Side-chain swaps in a minibinder against ribosomal protein bS6

The target is bS6, a protein of the small subunit of the bacterial ribosome. The binding site lies mainly across its beta strands and takes in the adjoining loops. The binder is a helical miniprotein of 85 residues. All structures and effects described here are predicted, and none rests on a binding measurement.

Target sequence: MANNYETLVLLSPELAEDNRKEILSNLTSIVDREGGTMVETDDWGMRQLAYPVEKQTRGYYVRLVYTAPGALVAELERNIRITDGIYKFMTVKLAA

Starting binder sequence: PSDKEAVEMLKRKLKKAVEAIAKGSKKKEKDAEEFVEGIREFKNNKKVRIKILAEMRKELKKRKGGKEFNDLVNVYVGILDALLE

Modelled complex:
Amino acid sequence: MANNYETLVLLSPELAEDNRKEILSNLTSIVDREGGTMVETDDWGMRQLAYPVEKQTRGYYVRLVYTAPGALVAELERNIRITDGIYKFMTVKLAA
Amino acid sequence: PSDKEAVEMLKRKLKKAVEAIAKGSKKKEKDAEEFVEGIREFKNNKKVRIKILAEMRKELKKRKGGKEFNDLVNVYVGILDALLE
């Protein structure tokens, strides 16, 4: 029923630390309230890119790993799309 | 190529990129680009994508920081961004 997922989130390099923490807390609370379970949050931090992304040479990356029913993923992504400061995201279903 | 053949080809490209990164080779950017292009060619093959991203995540987990980790994260982010095009 529940599957393993990873959502990689690219945050604006211009966000203050407290704003980033608030955004991430909101996303993790969505996972919890929608019946999922957070497994891991990898703060990959501000990064100089080997390849340009949206003409930026830097971005702030966080990797969310969680278990969830598929319907949760749609709700999480809907909330990500309406969040100012998130430039891109991608969700991948992980192999068991 | 079959899904199995595609996965094996991409694993070889990943190994090459990982080795160049480990050596600090000037070829690391070229080898990483060839790997990313290899994955782009299979962007519509979900099964191949999932398996290769899993292999990439294994390489990341072997390292917890430092220059090699940063180089590998940049490759991973580049792949995910390319797949979102």
């Amino acid at each position: 029923m529940a599957n393993n997922y990873e959502t990689l989130v690219l945050l604006s390099p211009e966000l203050a630390e407290d704003n980033r923490k608030e955004i991430l807390s909101n996303l993790t609370s969505i996972v919890d309230r929608e019946g999922g379970t957070m497994v891991e949050t990898d703060d990959w931090g501000m990064r100089q890119l080997a390849y340009p992304v949206e003409k930026q040479t830097r971005g702030y990356y966080v990797r969310l790993v969680y278990t969830a029913p598929g319907a949760l993923v749609a709700e999480l992504e809907r909330n990500i799309r309406i969040t100012d400061g998130i430039y891109k995201f991608m969700t991948v279903k992980l192999a068991a | 190529p079959s899904d199995k053949e595609a996965v094996e080809m991409l694993k070889r490209k990943l190994k090459k990129a990982v080795e160049a990164i480990a050596k600090g080779s000037k070829k690391k950017e070229k080898d990483a680009e060839e790997f990313v292009e290899g994955i782009r060619e299979f962007k519509n093959n979900k099964k191949v994508r999932i398996k290769i991203l899993a292999e990439m995540r294994k390489e990341l987990k072997k390292r917890k920081g430092g220059k090699e980790f940063n180089d590998l994260v940049n490759v991973y982010v580049g792949i995910l961004d390319a797949l979102l095009e």

The site offers nonpolar and aromatic side chains (L8, W44, Y61, M90 and V92) alongside charged ones (E6, R47, R63 and K88). The starting binder meets them with helices 3 and 4. Its L60, F69, V73 and Y76 gather around target W44, its L80 lies against L8 and M90, and its R57 and Y76 make polar contacts with E6. Each variant is made from, and compared with, the current lead, meaning the best design so far.

1. N74E puts a longer, negatively charged side chain on helix 4. In simulations of the complex, this variant is predicted to bind about as favorably as the starting design, which remains the lead. N74 only grazes target R47, and E74 merely brushes Q48, L49 and A50. Binder F69 also picks up contact with R47. Neither side chain at position 74 engages the target firmly in this pose, which may be why the swap matters little.

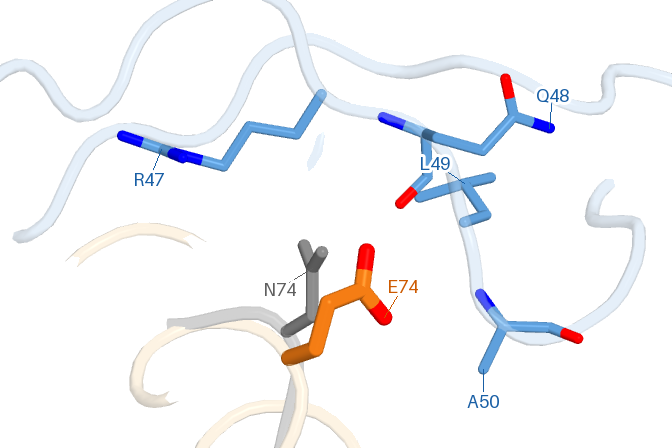
N74E is shown with the old side chain in gray, the new one in orange, and target R47, Q48, L49 and A50 in blue. The close-ups each come from a single predicted structure, whose polar contacts are dashed; the text follows the consensus of the predictions, so the two can differ.

2. L84M, near the end of helix 4, is predicted to leave binding essentially unchanged from the current lead, and is not kept. Leucine rests against target K88 and M90, and methionine retains both while also reaching F89. One medium-sized nonpolar side chain seems to stand in for the other, and touching an additional residue brings no evident benefit.

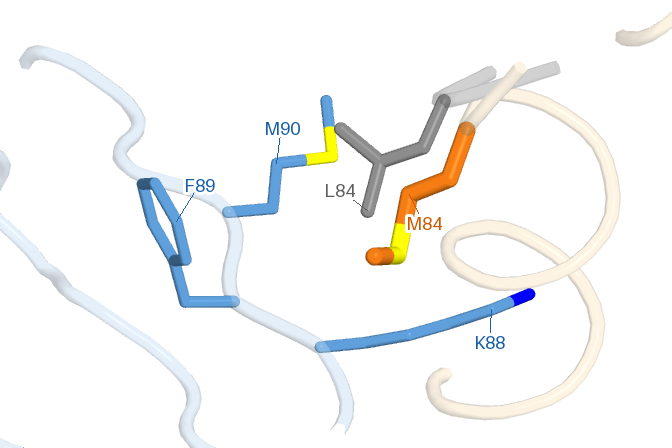
L84M is shown beside target K88, F89 and M90.

3. If the binder takes K64R, in the loop between helices 3 and 4, it is expected to bind far more strongly. The lysine has no lasting contact with the target, whereas arginine forms a salt bridge with D42 and a hydrogen bond to the backbone of D43. Its guanidinium group can donate hydrogen bonds in several directions, which plausibly suits a carboxylate next to an exposed backbone. The pose also shifts. Binder I50 meets target A95, F69 meets R47, and N70 trades a hydrogen bond to R47 for one to the Q48 backbone, while binder L53 and R57 leave V92 and L94, respectively. Some of the gain may come from this resettling. The variant becomes the current lead.

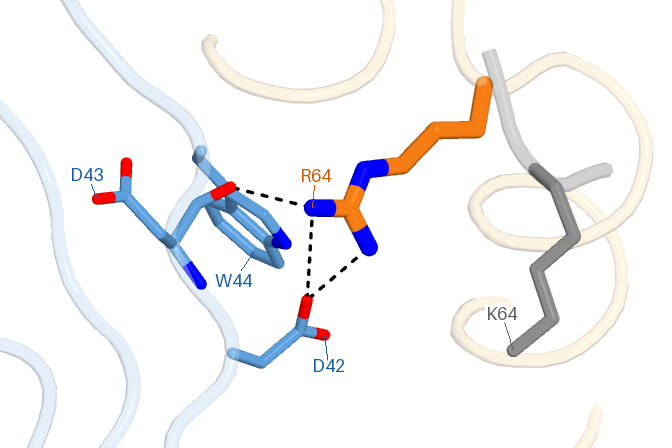
K64R is shown beside target D42, D43 and W44.

4. Owing to V77G, in helix 4, the modelled complex weakens greatly, and the swap is dropped. In the lead, valine sits against target Y61 and M90. The glycine variant cannot be placed reliably on the target, so its contacts are unknown. Glycine removes the nonpolar side chain and tends to destabilize helices, and either effect could contribute.

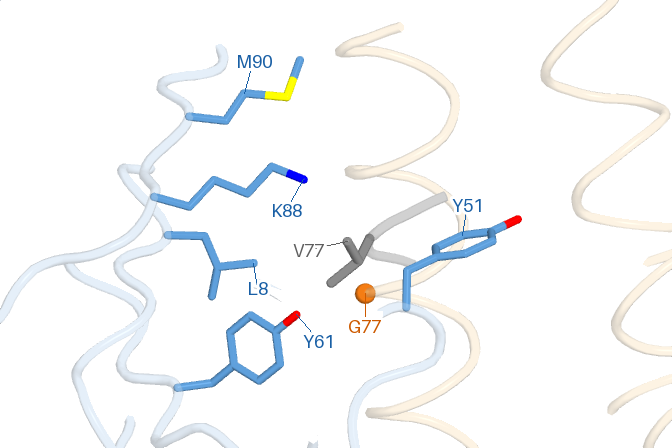
V77G is shown among target L8, Y51, Y61, K88 and M90.

5. After V77M, at the same position, the binder shows a loss in predicted affinity relative to the current lead. Methionine keeps target Y61, gives up M90, and reaches L8 and K88, while binder Y76 gains contact with L8. Together with the glycine result, this suggests a space that needs filling but suits a compact side chain better than a long, flexible one. V77 stays.

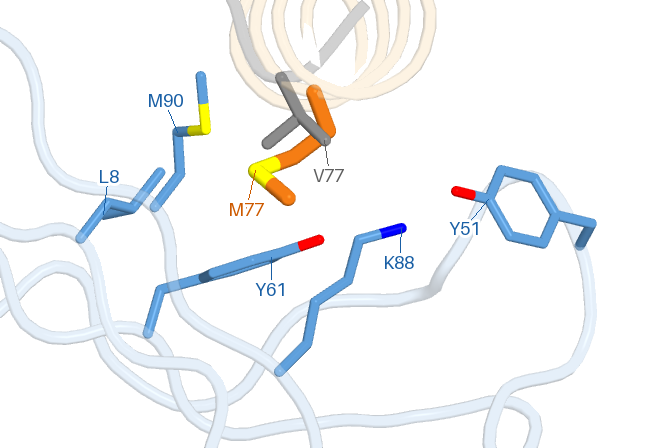
V77M is shown among target L8, Y51, Y61, K88 and M90.

6. The binder is altered by F69I, early in helix 4. Its computed grip on the target is thereby loosened severely. Phenylalanine lies against target W44 and R47, but with isoleucine no trustworthy arrangement of the complex emerges. A flat ring is a good partner for both tryptophan and arginine, and a shorter, branched side chain probably cannot supply the same surface. F69 is retained.

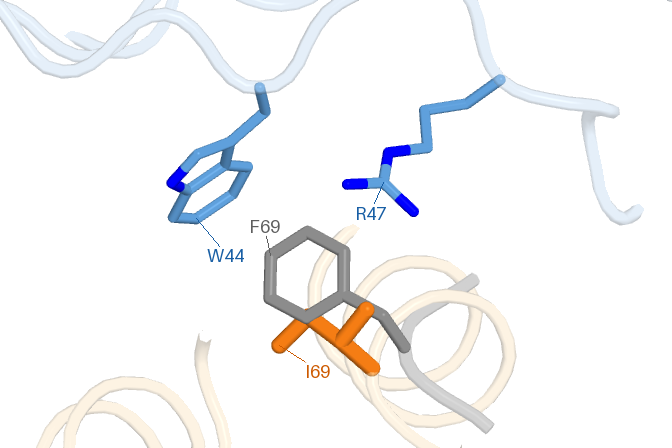
F69I is shown beside target W44 and R47.

7. In simulations, the I50L variant, changed in helix 3, is computed to bind about as favorably as the current lead. Isoleucine touches target A95, and leucine touches the neighboring L94 instead. Both belong to the loop at the target's C-terminal end, which appears indifferent to where this nonpolar side chain branches. The lead keeps I50.

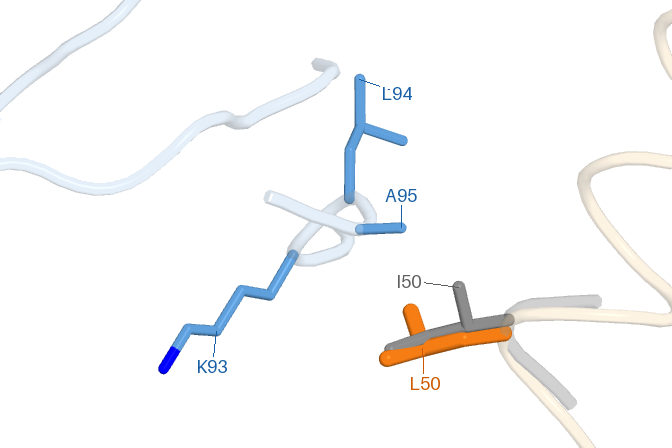
I50L is shown beside target K93, L94 and A95.

8. Against the current lead, L80M in helix 4 is predicted to make a much poorer binder. Leucine spans target L8, M90 and V92. Methionine holds L8 and M90 but loses V92, and a hydrogen bond from binder N74 to the target's Q48 backbone also disappears. The forked end of leucine seems to fit this patch in a way that an unbranched chain of similar size does not. L80 stays.

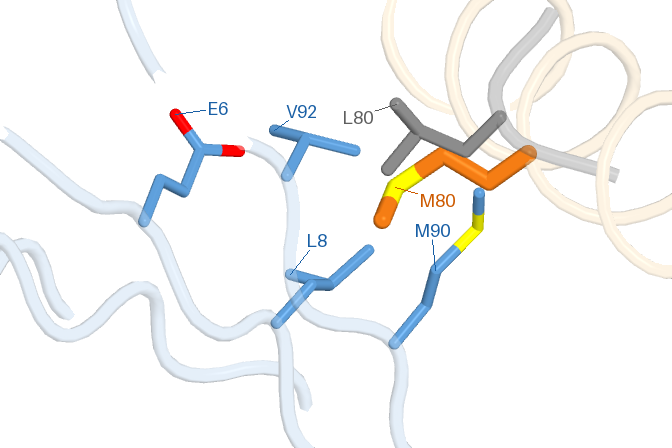
L80M is shown among target E6, L8, M90 and V92.

9. With L83V, near the end of helix 4, the binder is expected to bind more strongly, and this variant becomes the current lead. Although L83 touches target M90 in the starting design, it has no persistent target contact by this stage, and neither does valine. The contacts do not explain the improvement.

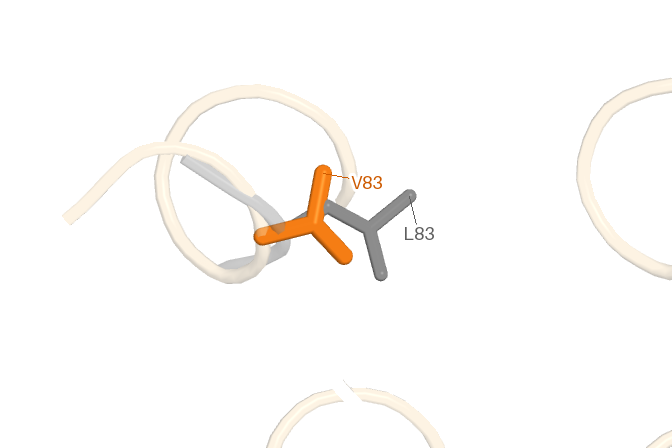
L83V is shown with no target residue near enough to be drawn.

10. Owing to L84W, the predicted complex weakens sharply. In the current lead, binder L84 rests on target M90 and V92. Tryptophan lies against F89 instead, and the pose shifts. Binder N70 and V73 gain contacts with target R47, but I50 leaves A95, and R57 loses its salt bridge to E6 while also moving away from the like-charged R63. The bulky indole probably cannot fit where leucine sits, with consequences across the interface. The swap is set aside.

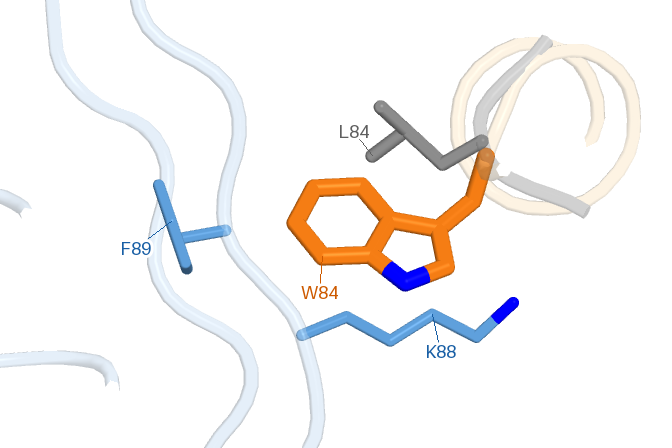
L84W is shown beside target K88 and F89, with the old binder laid onto the new pose.

11. After D81E, in helix 4, the binder shows a gain in computed affinity over the current lead. Aspartate already forms a salt bridge with target K88. Glutamate preserves it, and also lies against target Y51 and forms a hydrogen bond with it. The extra methylene group apparently lets the same charge reach both partners. The swap is carried forward with K64R and L83V.

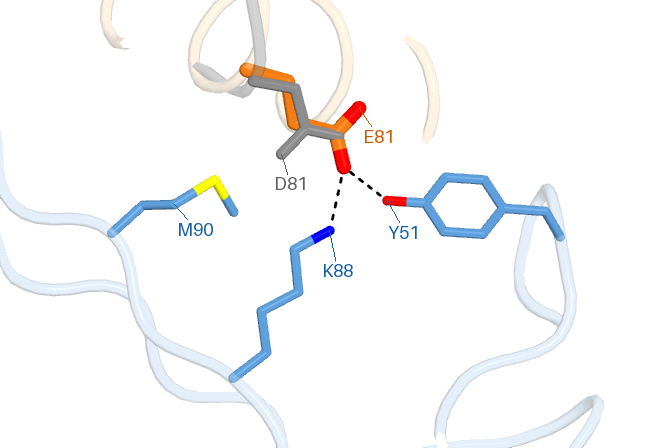
D81E is shown beside target Y51, K88 and M90.

12. The binder is altered by L84Y, and its modelled hold on the target becomes much looser. Tyrosine keeps leucine's contact with target V92 but loses M90. Both aromatic swaps here give up M90, whereas methionine, tolerated in the earlier pose, keeps it. The position therefore seems to suit a medium-sized aliphatic side chain, and L84 remains.

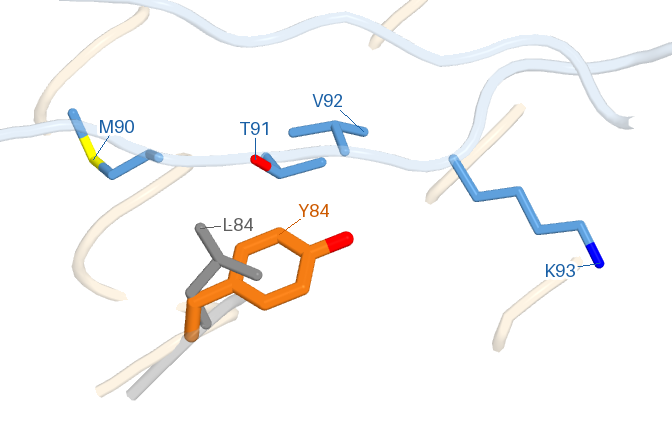
L84Y is shown beside target M90, T91, V92 and K93.

13. In simulations of the complex, the R57K variant, changed in helix 3, is predicted to bind less favorably than the current lead. Either side chain forms a salt bridge with target E6 and sits near the positive R63. The visible difference lies elsewhere, as binder K46 comes close to target K93. That repulsion may contribute, and arginine may pair with the carboxylate in a better geometry, but the contacts do not settle the cause. R57 is kept.

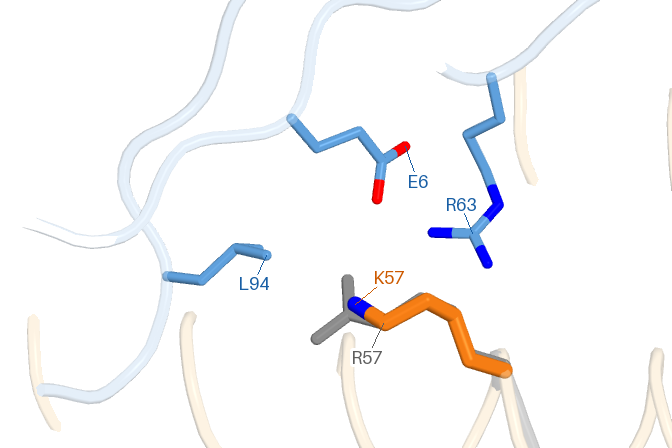
R57K is shown beside target E6, R63 and L94.

14. Against the current lead, I79A in helix 4 is predicted to leave binding about the same. Neither isoleucine nor alanine makes sustained contact with the target, consistent with a side chain that contributes little to the interface. The lead is unchanged.

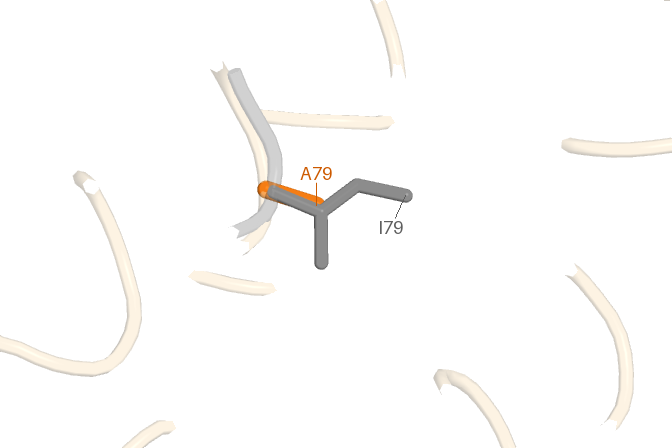
I79A is shown with no target residue near enough to be drawn.

15. If the binder takes N74M, it is expected to bind far less strongly. In the current lead, N74 forms a hydrogen bond to the backbone of target Q48 and rests against A50. The methionine variant yields no dependable pose, and its side chain lacks the amide that makes this bond. The mild result for N74E comes from the earlier pose, where the bond is absent, so the position has probably become more demanding as the binder has resettled. N74 stays.

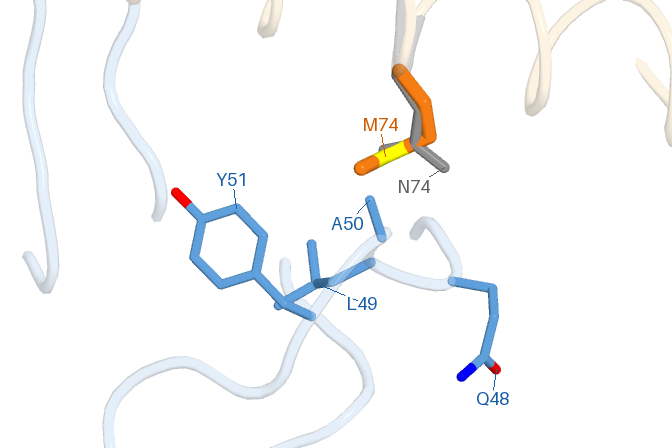
N74M is shown beside target Q48, L49, A50 and Y51, with the variant laid onto the earlier design's pose.

16. Owing to K61Y, in helix 3, the computed complex weakens greatly. The lysine has no regular partner on the target, while the new tyrosine lies against target R63 and forms a hydrogen bond with it. The pose shifts, bringing binder L53 onto target M90 and moving binder R57 away from R63 and onto V92 and L94. Meanwhile, binder I50 leaves A95, and R64 loses its hydrogen bond to the D43 backbone. The new contacts apparently fail to repay the disturbance to existing ones, and the swap is not kept.

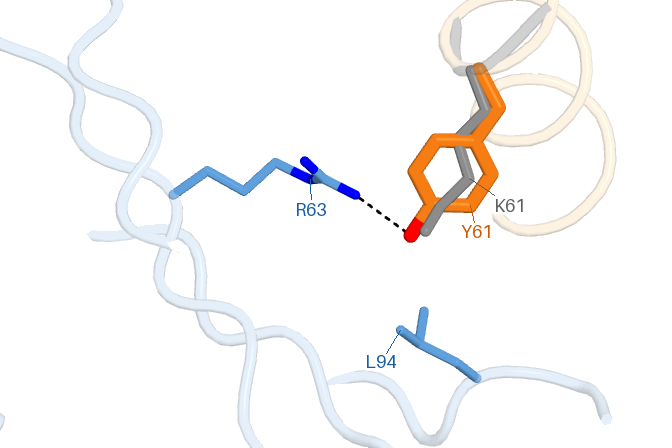
K61Y is shown beside target R63 and L94, with the old binder laid onto the new pose.

17. The binder is altered by L60F, in helix 3. Its predicted grip is thereby greatly loosened, so L60 remains. Both leucine and phenylalanine touch target W44, and the contacts alone do not account for the loss. One possibility is that the larger, rigid ring crowds a space shared with binder F69, V73 and Y76.

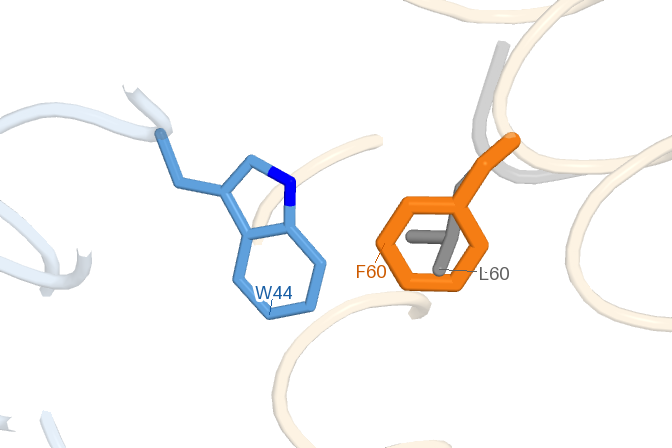
L60F is shown beside target W44.

The best design overall is variant 11, which carries K64R, D81E and L83V. It is predicted to bind far better than the starting design, and its interface is modelled with confidence.

Final binder sequence: PSDKEAVEMLKRKLKKAVEAIAKGSKKKEKDAEEFVEGIREFKNNKKVRIKILAEMRKELKKRRGGKEFNDLVNVYVGILEAVLE

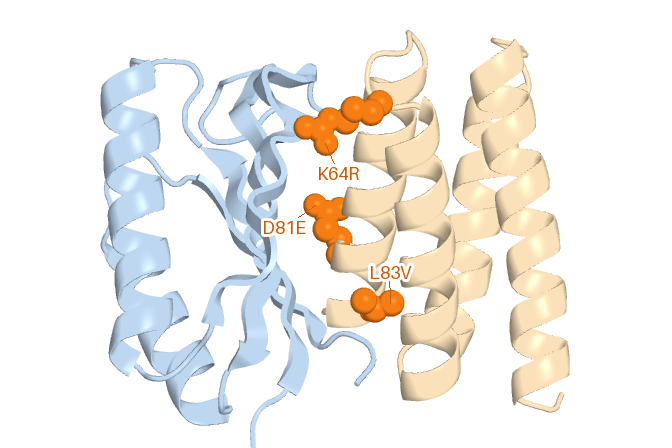
The whole final complex is shown with the target in pale blue, the binder in pale orange, and the side chains changed by K64R, D81E and L83V as orange spheres.

For this target, the predictions favor a closely fitted nonpolar center. Binder L60, F69, V73 and Y76 surround target W44, with leucine preferred over phenylalanine at 60 and an aromatic ring over isoleucine at 69. Compact V77 meets target Y61, while L80 and L84 cover M90 and V92, with L80 also reaching L8.

Around that center, they favor polar side chains with suitable reach: arginine at 64 for target D42 and the D43 backbone, arginine at 57 for E6, glutamate at 81 for Y51 and K88, and asparagine at 74 for the Q48 backbone. Binder N70 and Y76 add hydrogen bonds to the Q48 backbone and E6, although neither they nor V73 are tested by a swap. Valine is favored at 83 for reasons that remain unclear, and positions 50 and 79 tolerate the swaps tried.

The predictions argue against aromatic bulk at binder positions 60, 61 and 84, glycine at 77, methionine at 74, 77 or 80, and lysine in place of arginine at 57 or 64. They favor new contacts that leave the established salt bridges and backbone hydrogen bonds in place.